# Fitting a nanobody to a *Nitrosopumilus* thioredoxin family protein

The surface this nanobody covers is made of loops and a short strand, rich in hydrophobic side chains and flanked by helices that carry charged ones. It belongs to a thioredoxin family protein from an unclassified *Nitrosopumilus*, and the sequence shown may be a single domain of that protein.

Target sequence: MKIQLITSEGCVGCEKIEKMLDEFRIDYELVDVAKNPRILEKFPVFMAPALIKNDEIVFTGVPKREEFLKKLGIDSNLK

Starting nanobody (VHH): QVQLVESGGGLVQAGGSLRLSCAASGITVSTADSGWYRQAPGKERELVAGIGSRDGSTYYADSVKGRFTISRDNAKNTVYLQMNSLKPEDTAVYYCAALDLEGPISLYWGQGTQVTVSS

In silico complex, binder last:
């Protein structure tokens, strides 16, 4: 599972997404749009945060925890 | 079918102002992320400004911060880019685009509007 998190300078929402990824021990790459603007050629988003899973945009902004888990395909309720 | 139609481009002298409009149909701008990209000849397309659906938060490229303002009018289903203090380096084709976040995430582009800033 390849995860990229598009970030920008001063992005409060990005920090929230980073904490959730860390909580679930998901490896990810931070891609700062100012330092690597070419990420937007492949994934034309309009804001940070934006989460890319396996080369697909799966959400932008700060989703609620349930949406985060669903979009990442994480089943935290497995018995 | 989704359609994004840009207007408001043109020729303007350095220091001048233009307001770009992006009228949307087939997509609701209040529930989409949207904004403006631009591309000058021989350059890569770059994000200029964006506005998010979740909380209306905005993004601006460093090169336009303090000079450009993105907004939307949900009643008119329209996104605007107010461009002040224009510089020759702002010369480009400006593309409205929207990311539909309802259902499968889908990206739509307008046809572009030319902005030319003369010295």
């Amino acid at each position: 599972m390849k995860i990229q998190l598009i970030t920008s300078e001063g992005c409060v929402g990005c920090e929230k997404i980073e904490k959730m990824l860390d909580e679930f021990r998901i490896d990810y790459e931070l891609v700062d749009v100012a330092k690597n603007p070419r990420i937007l050629e492949k994934f034309p988003v309009f804001m940070a945060p934006a989460l890319i899973k396996n080369d697909e945009i799966v959400f932008t902004g700060v989703p609620k925890r349930e949406e985060f888990l669903k979009k990442l395909g994480i089943d935290s309720n497995l018995k | 079918q989704v359609q994004l139609v840009e207007s408001g481009g043109g020729l303007v002298q350095a220091g001048g102002s233009l307001r770009l409009s992006c009228a949307a149909s087939g997509i609701t701008v209040s529930t989409a992320d949207s904004g403006w990209y631009r591309q000058a000849p021989g350059k890569e397309r770059e994000l200029v400004a964006g506005i998010g659906s979740r909380d209306g938060s905005t993004y601006y490229a460093d090169s336009v911060k303090g000079r450009f303002t993105i907004s939307r009018d949900n009643a008119k289903n329209t996104v605007y880019l107010q461009m002040n203090s224009l510089k020759p380096e702002d010369t480009a084709v400006y593309y409205c685009a929207a990311l539909d976040l309802e259902g499968p995430i889908s990206l739509y582009w307008g046809q572009g509007t030319q902005v030319t800033v003369s010295s």

All structures and effects described here are computed predictions, and no binding has been measured. Residues are numbered sequentially along each chain, not by an antibody scheme.

At the start, binder residues Y37, L47, A97, L99 and L107 surround target F46, in a loop. Along the target strand, binder I105 rests on I57 and V58, and binder D33 hydrogen bonds to T60. Binder R54 and E44 form salt bridges with target E67 and R38, respectively. Each design is made from, and compared with, the current lead, initially this starting nanobody.

## The F46 loop and its neighboring strand

Design 1 pairs G35S in CDR1 with I105E in CDR3 and is predicted to destabilize the complex severely. In the current lead, G35 grazes target F46, while I105 lies against target I57 and V58. The variant has no reliable pose, so its contacts are unknown. Glutamate may suit that hydrophobic strand poorly, or serine may crowd the ring, and the two effects cannot be separated.

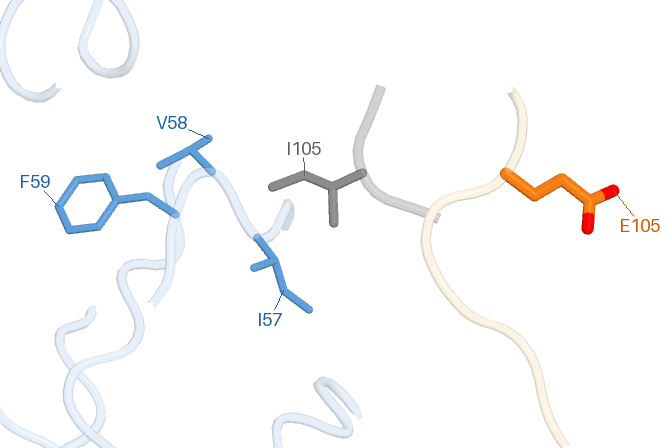
I105E beside target I57, V58 and F59, with the variant laid onto the earlier pose, the old side chain gray, the new one orange and target residues blue. In every panel, a dashed line is a polar contact in that particular model; some don't hold up in repeat predictions, and the text doesn't count them.

Design 2 combines D33N in CDR1 with G52R and R54G in CDR2. A large destabilization is predicted, and the binder cannot be placed with confidence. Glycine gives up the arginine side chain that lies along target G61 and P63 and pairs with E67. Asparagine removes the charge from the group that hydrogen bonds to target T60, while R52 adds bulk near target M47. Any of these could contribute.

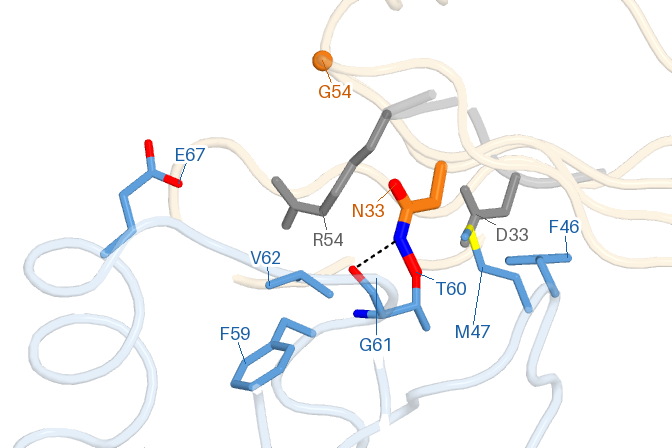
D33N and R54G, with target residues including F46, T60, G61 and E67.

With S34R in CDR1 and L99F in CDR3, design 3 is predicted to destabilize the complex strongly. Position 34 only skims target F46, whether serine or arginine. F99 keeps leucine's contacts with target F46 and I57 and also reaches T60, but binder L107 comes off target F46 and binder E44 stops packing against target R38. The bulkier residues may gain local contact by disturbing the wider fit.

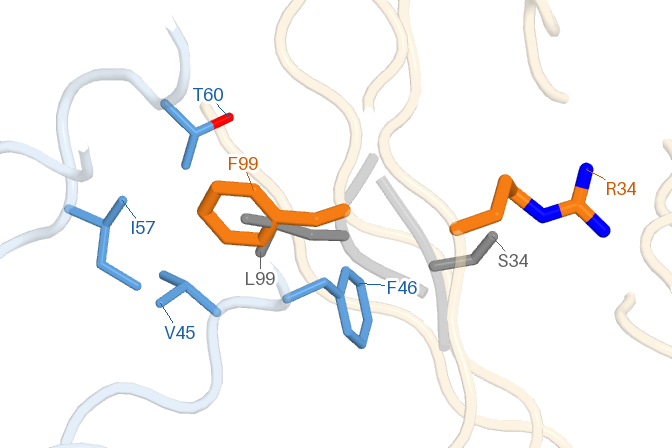
L99F and S34R near target V45, F46, I57 and T60.

## CDR2 and CDR3 around target M47 and P44

Design 4 makes G52R alone, which is predicted to destabilize the complex greatly. Where glycine hardly reaches target M47, arginine lies against it and hydrogen bonds to the backbone of target A48. Binder Y59 gains contact with M47 too. Elsewhere, binder E44, R54 and L107 lose their packing against target R38, G61 and F46, respectively. Making room for the long side chain seems to cost more here than its contacts return.

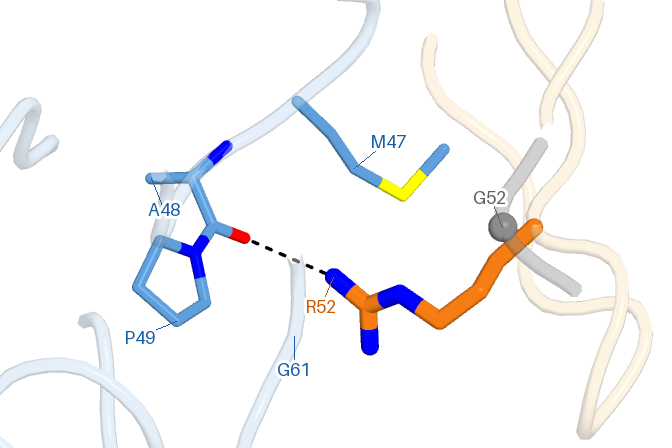
G52R beside target M47, A48, P49 and G61.

Design 5 carries S57K and Y59D in CDR2 and L107K in CDR3, and leaves predicted stability essentially unchanged. K57, like serine, only brushes target M47, while position 59 trades target V33 for M47. K107 retains target P44 but gives up F46, and binder L99 picks up target V45. Gains and losses may roughly cancel, and the starting nanobody remains the current lead.

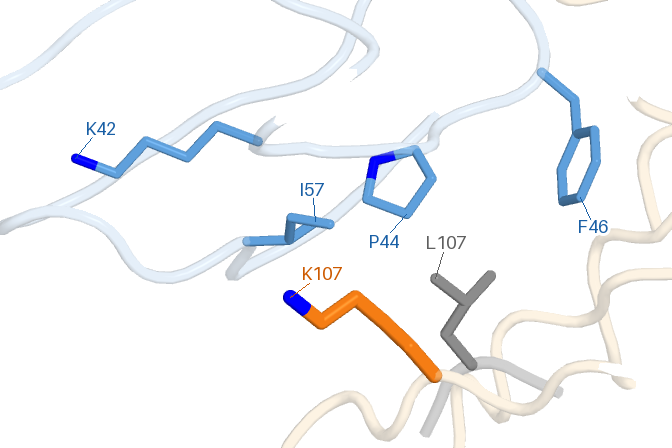
L107K with target K42, P44, F46 and I57.

In design 6, G35L in CDR1 and Y59F in CDR2 are predicted to destabilize the complex sharply, and no dependable pose emerges. Phenylalanine removes only the hydroxyl from a ring that contacts target V33. Leucine adds a branched side chain where glycine sits close to target F46. Crowding there is plausible, although neither edit is tested separately.

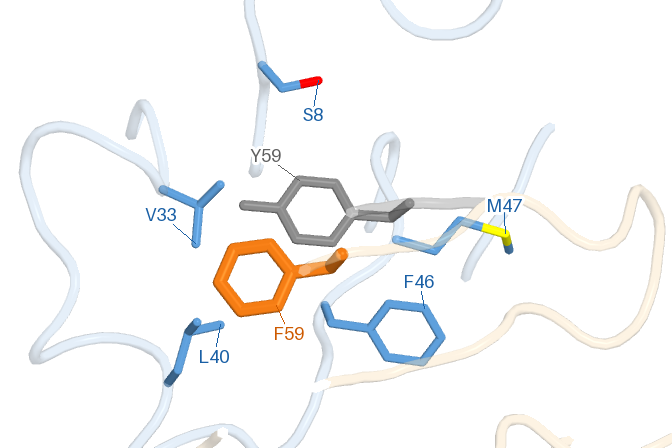
Y59F among target S8, V33, L40, F46 and M47.

Design 7 brings together G52R, S57K and L107K, and is predicted to stabilize the complex. R52 lies against target M47 and G61 and hydrogen bonds to the A48 backbone, and K57 now rests on M47 as well. K107 keeps target P44, exchanges F46 for I57, and hydrogen bonds to the backbone of target K42. Binder R54, Y59 and L99 also gain contacts with target V62, M47 and V45, respectively.

Arginine and lysine can suit such loops because their hydrocarbon stems cover nonpolar surface while their tips reach backbone carbonyls. Yet G52R alone is strongly unfavorable, and the two lysines are neutral alongside Y59D, so the benefit appears to depend on the combination. All three edits pass into the current lead.

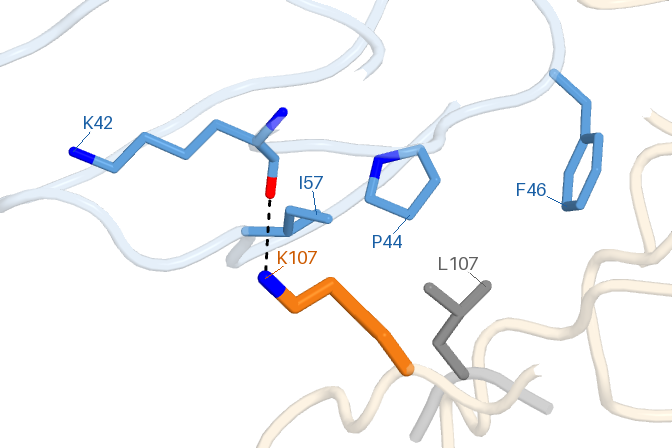
L107K in design 7, near target K42, P44, F46 and I57.

## The helix beside CDR3

Design 8 introduces G103E in CDR3, an edit predicted to stabilize the complex. Glycine scarcely reaches target K71, in a flanking helix, whereas glutamate lies against it. Attraction between the opposite charges probably helps, and the pair is modelled as a salt bridge in later designs. Binder I105 loses a contact with target F59, apparently an affordable cost. E103 joins the current lead.

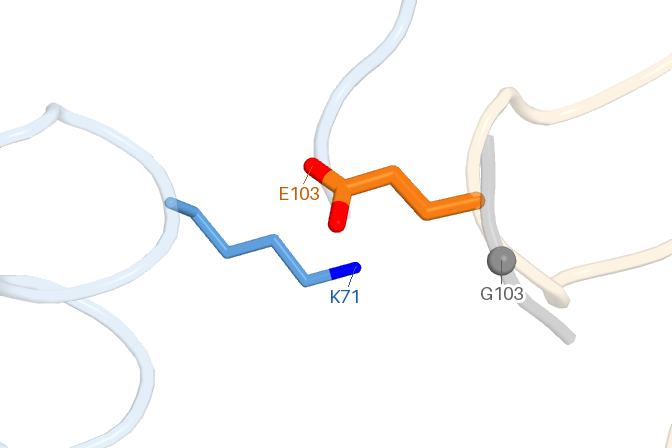
G103E next to target K71.

## Across the central loop and strand

For design 9, G50N in CDR2, the prediction is a severe destabilization. G50 sits just within reach of target F46 and M47, and with asparagine there the binder finds no trustworthy pose. Unlike position 103, this site may have no room for a side chain, or may need glycine's backbone flexibility. Light contact does not necessarily mean free space.

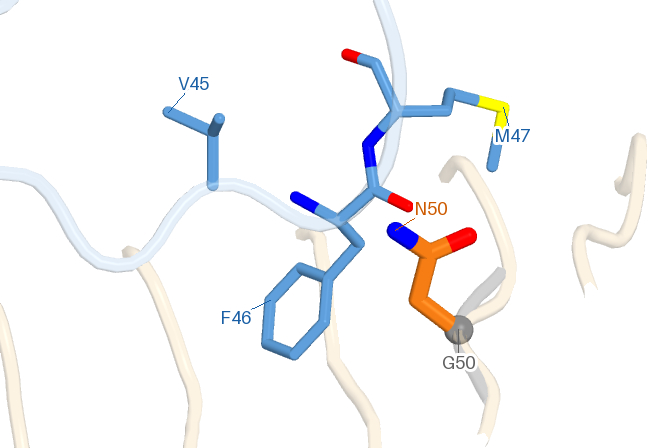
G50N near target V45, F46 and M47, with the variant laid onto the earlier pose.

Design 10 edits CDR3 with A97K, I105S and K107D, which together are predicted to destabilize the complex heavily. Its pose is uncertain, leaving only the old contacts as clues. Lysine puts length and charge where alanine meets target F46, and serine withdraws hydrophobic surface from target I57 and V58. Aspartate cannot replace lysine as a hydrogen bond donor to the backbone of target K42. Each is a possible cause.

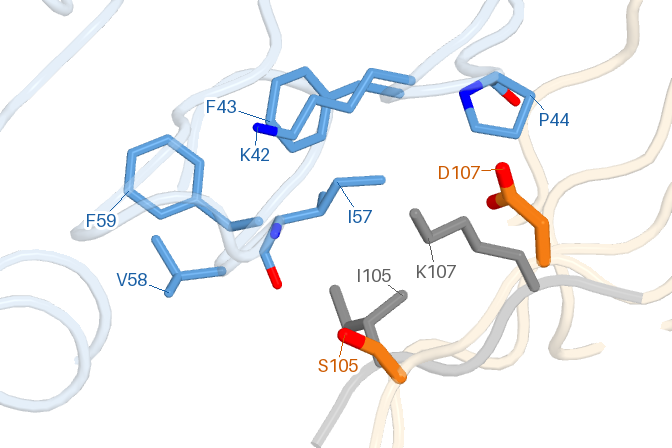
K107D and I105S, with the variant laid onto the earlier pose, beside target residues including K42, P44, I57 and V58.

Y59D in CDR2 and L101M in CDR3 make up design 11, which is predicted to stabilize the complex. D59 keeps tyrosine's contact with target M47, and flexible, unbranched methionine settles against target T60, which leucine only grazes. Binder R52 also reaches T60, and binder Y37 gains target L40. Closer packing around T60 may explain the gain, but neither edit can claim it alone. Both enter the current lead.

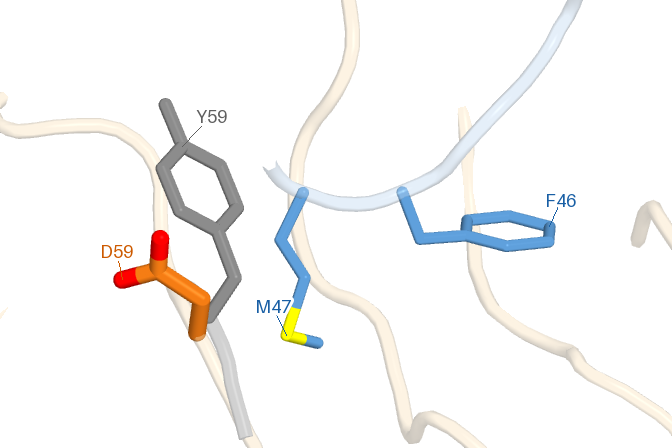
Y59D beside target F46 and M47.

Design 12 places T58R in CDR2 and I105R in CDR3, and a strong destabilization is predicted. T58 lightly touches target M47, whereas R58 finds no consistent partner. R105 leaves target I57 and V58 for target L30, making both packing contact and a hydrogen bond between backbones, and binder Y37 loses target L40. Because L30 lies outside the original site, these contacts suggest a displaced binder.

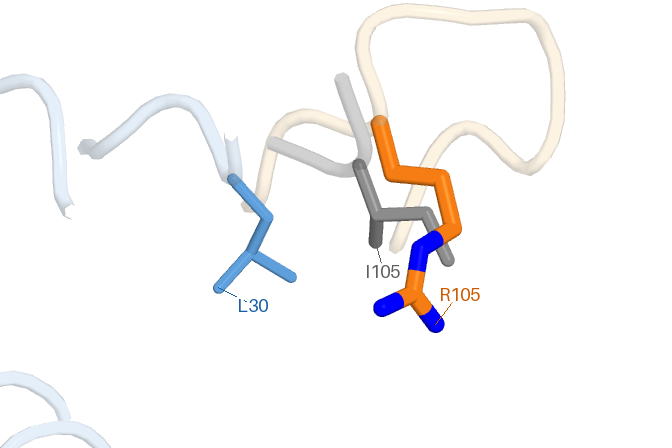
I105R at target L30, with the old binder laid onto the new pose.

## Around target F46 and T60

Design 13 combines D33Q in CDR1 with the CDR3 reversions E103G and K107L. It is predicted to destabilize the complex greatly, and yields no reliable pose. The reversions remove the side chains that form the salt bridge to target K71 and the hydrogen bond to the target K42 backbone. Glutamine, longer than aspartate and uncharged, may also fit poorly between target F46 and T60.

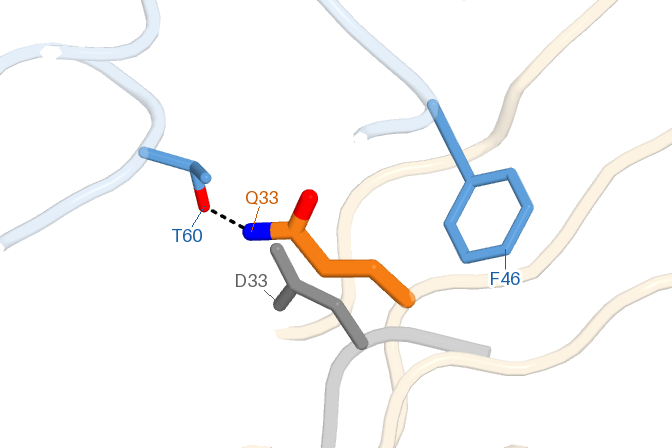
D33Q with target F46 and T60.

In design 14, G35I in CDR1 and A98M in CDR3 are predicted to destabilize the complex sharply. I35 presses against target P44 and F46, while position 98 shifts from skimming F46 to skimming P44. Binder D59 gains target F46 and binder M101 gains target F59, but binder D33 loses F46 and binder Y37 loses target L40 and P44. The added bulk may push the loop out of its seat. All three replacements of G35 fare badly, though each comes with a second edit.

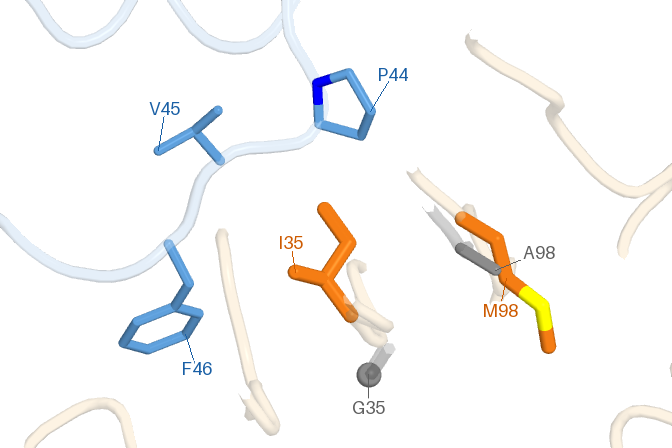
G35I and A98M near target P44, V45 and F46.

Design 15 reverses a CDR2 charge with R54E, and the predicted destabilization is large. Arginine hydrogen bonds to the backbone of target T60, runs along G61, V62 and P63, and pairs with E67. Glutamate keeps only a faint contact with T60 and is probably repelled by E67. The losses spread: binder R52 gives up its hydrogen bond to target A48 and its packing against T60, and binder L47 leaves target L40.

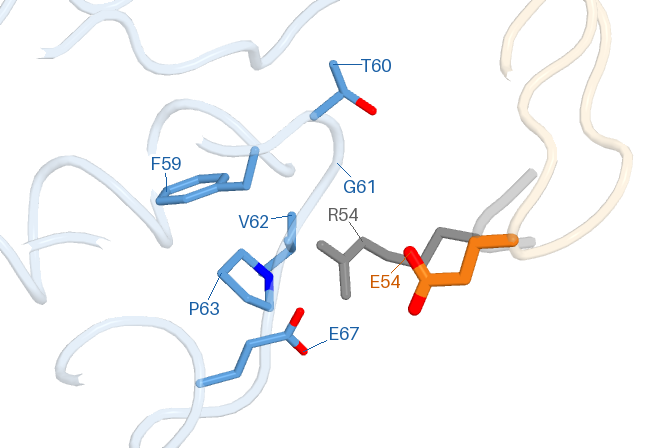
R54E alongside target F59 through P63 and E67.

Design 16 makes D33L in CDR1, which is predicted to destabilize the complex severely. Aspartate touches target F46 while hydrogen bonding to target T60, and the leucine variant cannot be confidently placed. Leucine has a similar branched shape but no polar atoms in its side chain, which suggests that the polar interaction matters even beside an aromatic ring.

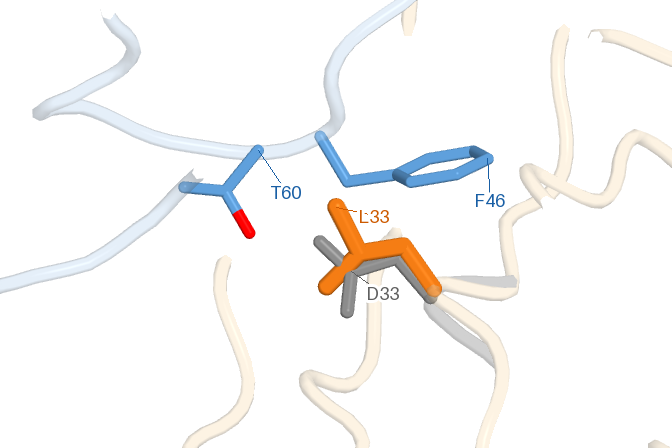
D33L near target F46 and T60, with the variant laid onto the earlier pose.

## The whole interface

The best design overall is design 11, which carries G52R, S57K, Y59D, L101M, G103E and L107K. Relative to the start, these edits together are predicted to stabilize the complex greatly, and the interface is modelled with confidence.

Final nanobody: QVQLVESGGGLVQAGGSLRLSCAASGITVSTADSGWYRQAPGKERELVAGIRSRDGKTDYADSVKGRFTISRDNAKNTVYLQMNSLKPEDTAVYYCAALDMEEPISKYWGQGTQVTVSS

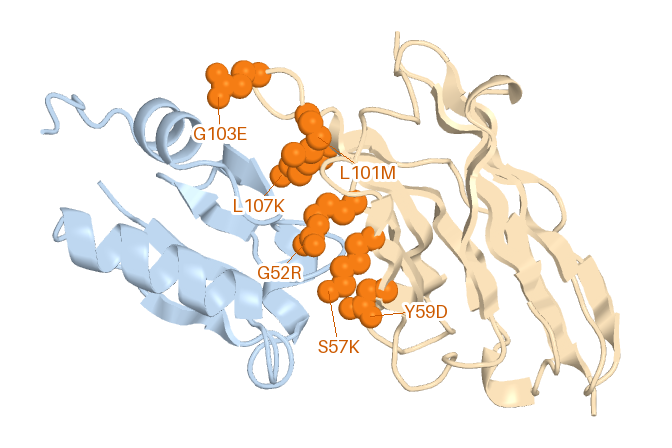
The whole final complex, with the target pale blue, the binder pale orange and side chains that differ from the start as orange spheres.

The predictions favor a close, largely hydrophobic fit around target P44 and F46, supplied by binder Y37, L47, A97, L99 and W109, with a nonpolar I105 against target I57 and V58. Glycine appears best at binder position 50, and probably at 35. Single edits give the clearest support to aspartate at 33, hydrogen bonding to target T60, and arginine at 54, reaching target E67.

Around this center, the predictions favor long side chains. Binder R52, K57 and K107 work as a set along the target backbone and beside M47 and P44, while an acidic E103 faces target K71. Binder M101 against target T60 is favored together with D59 against target M47. They argue against adding bulk near target F46, making position 105 polar or charged, placing a hydrophobic residue at 33 or an acid at 54, and introducing R52 without its accompanying lysines.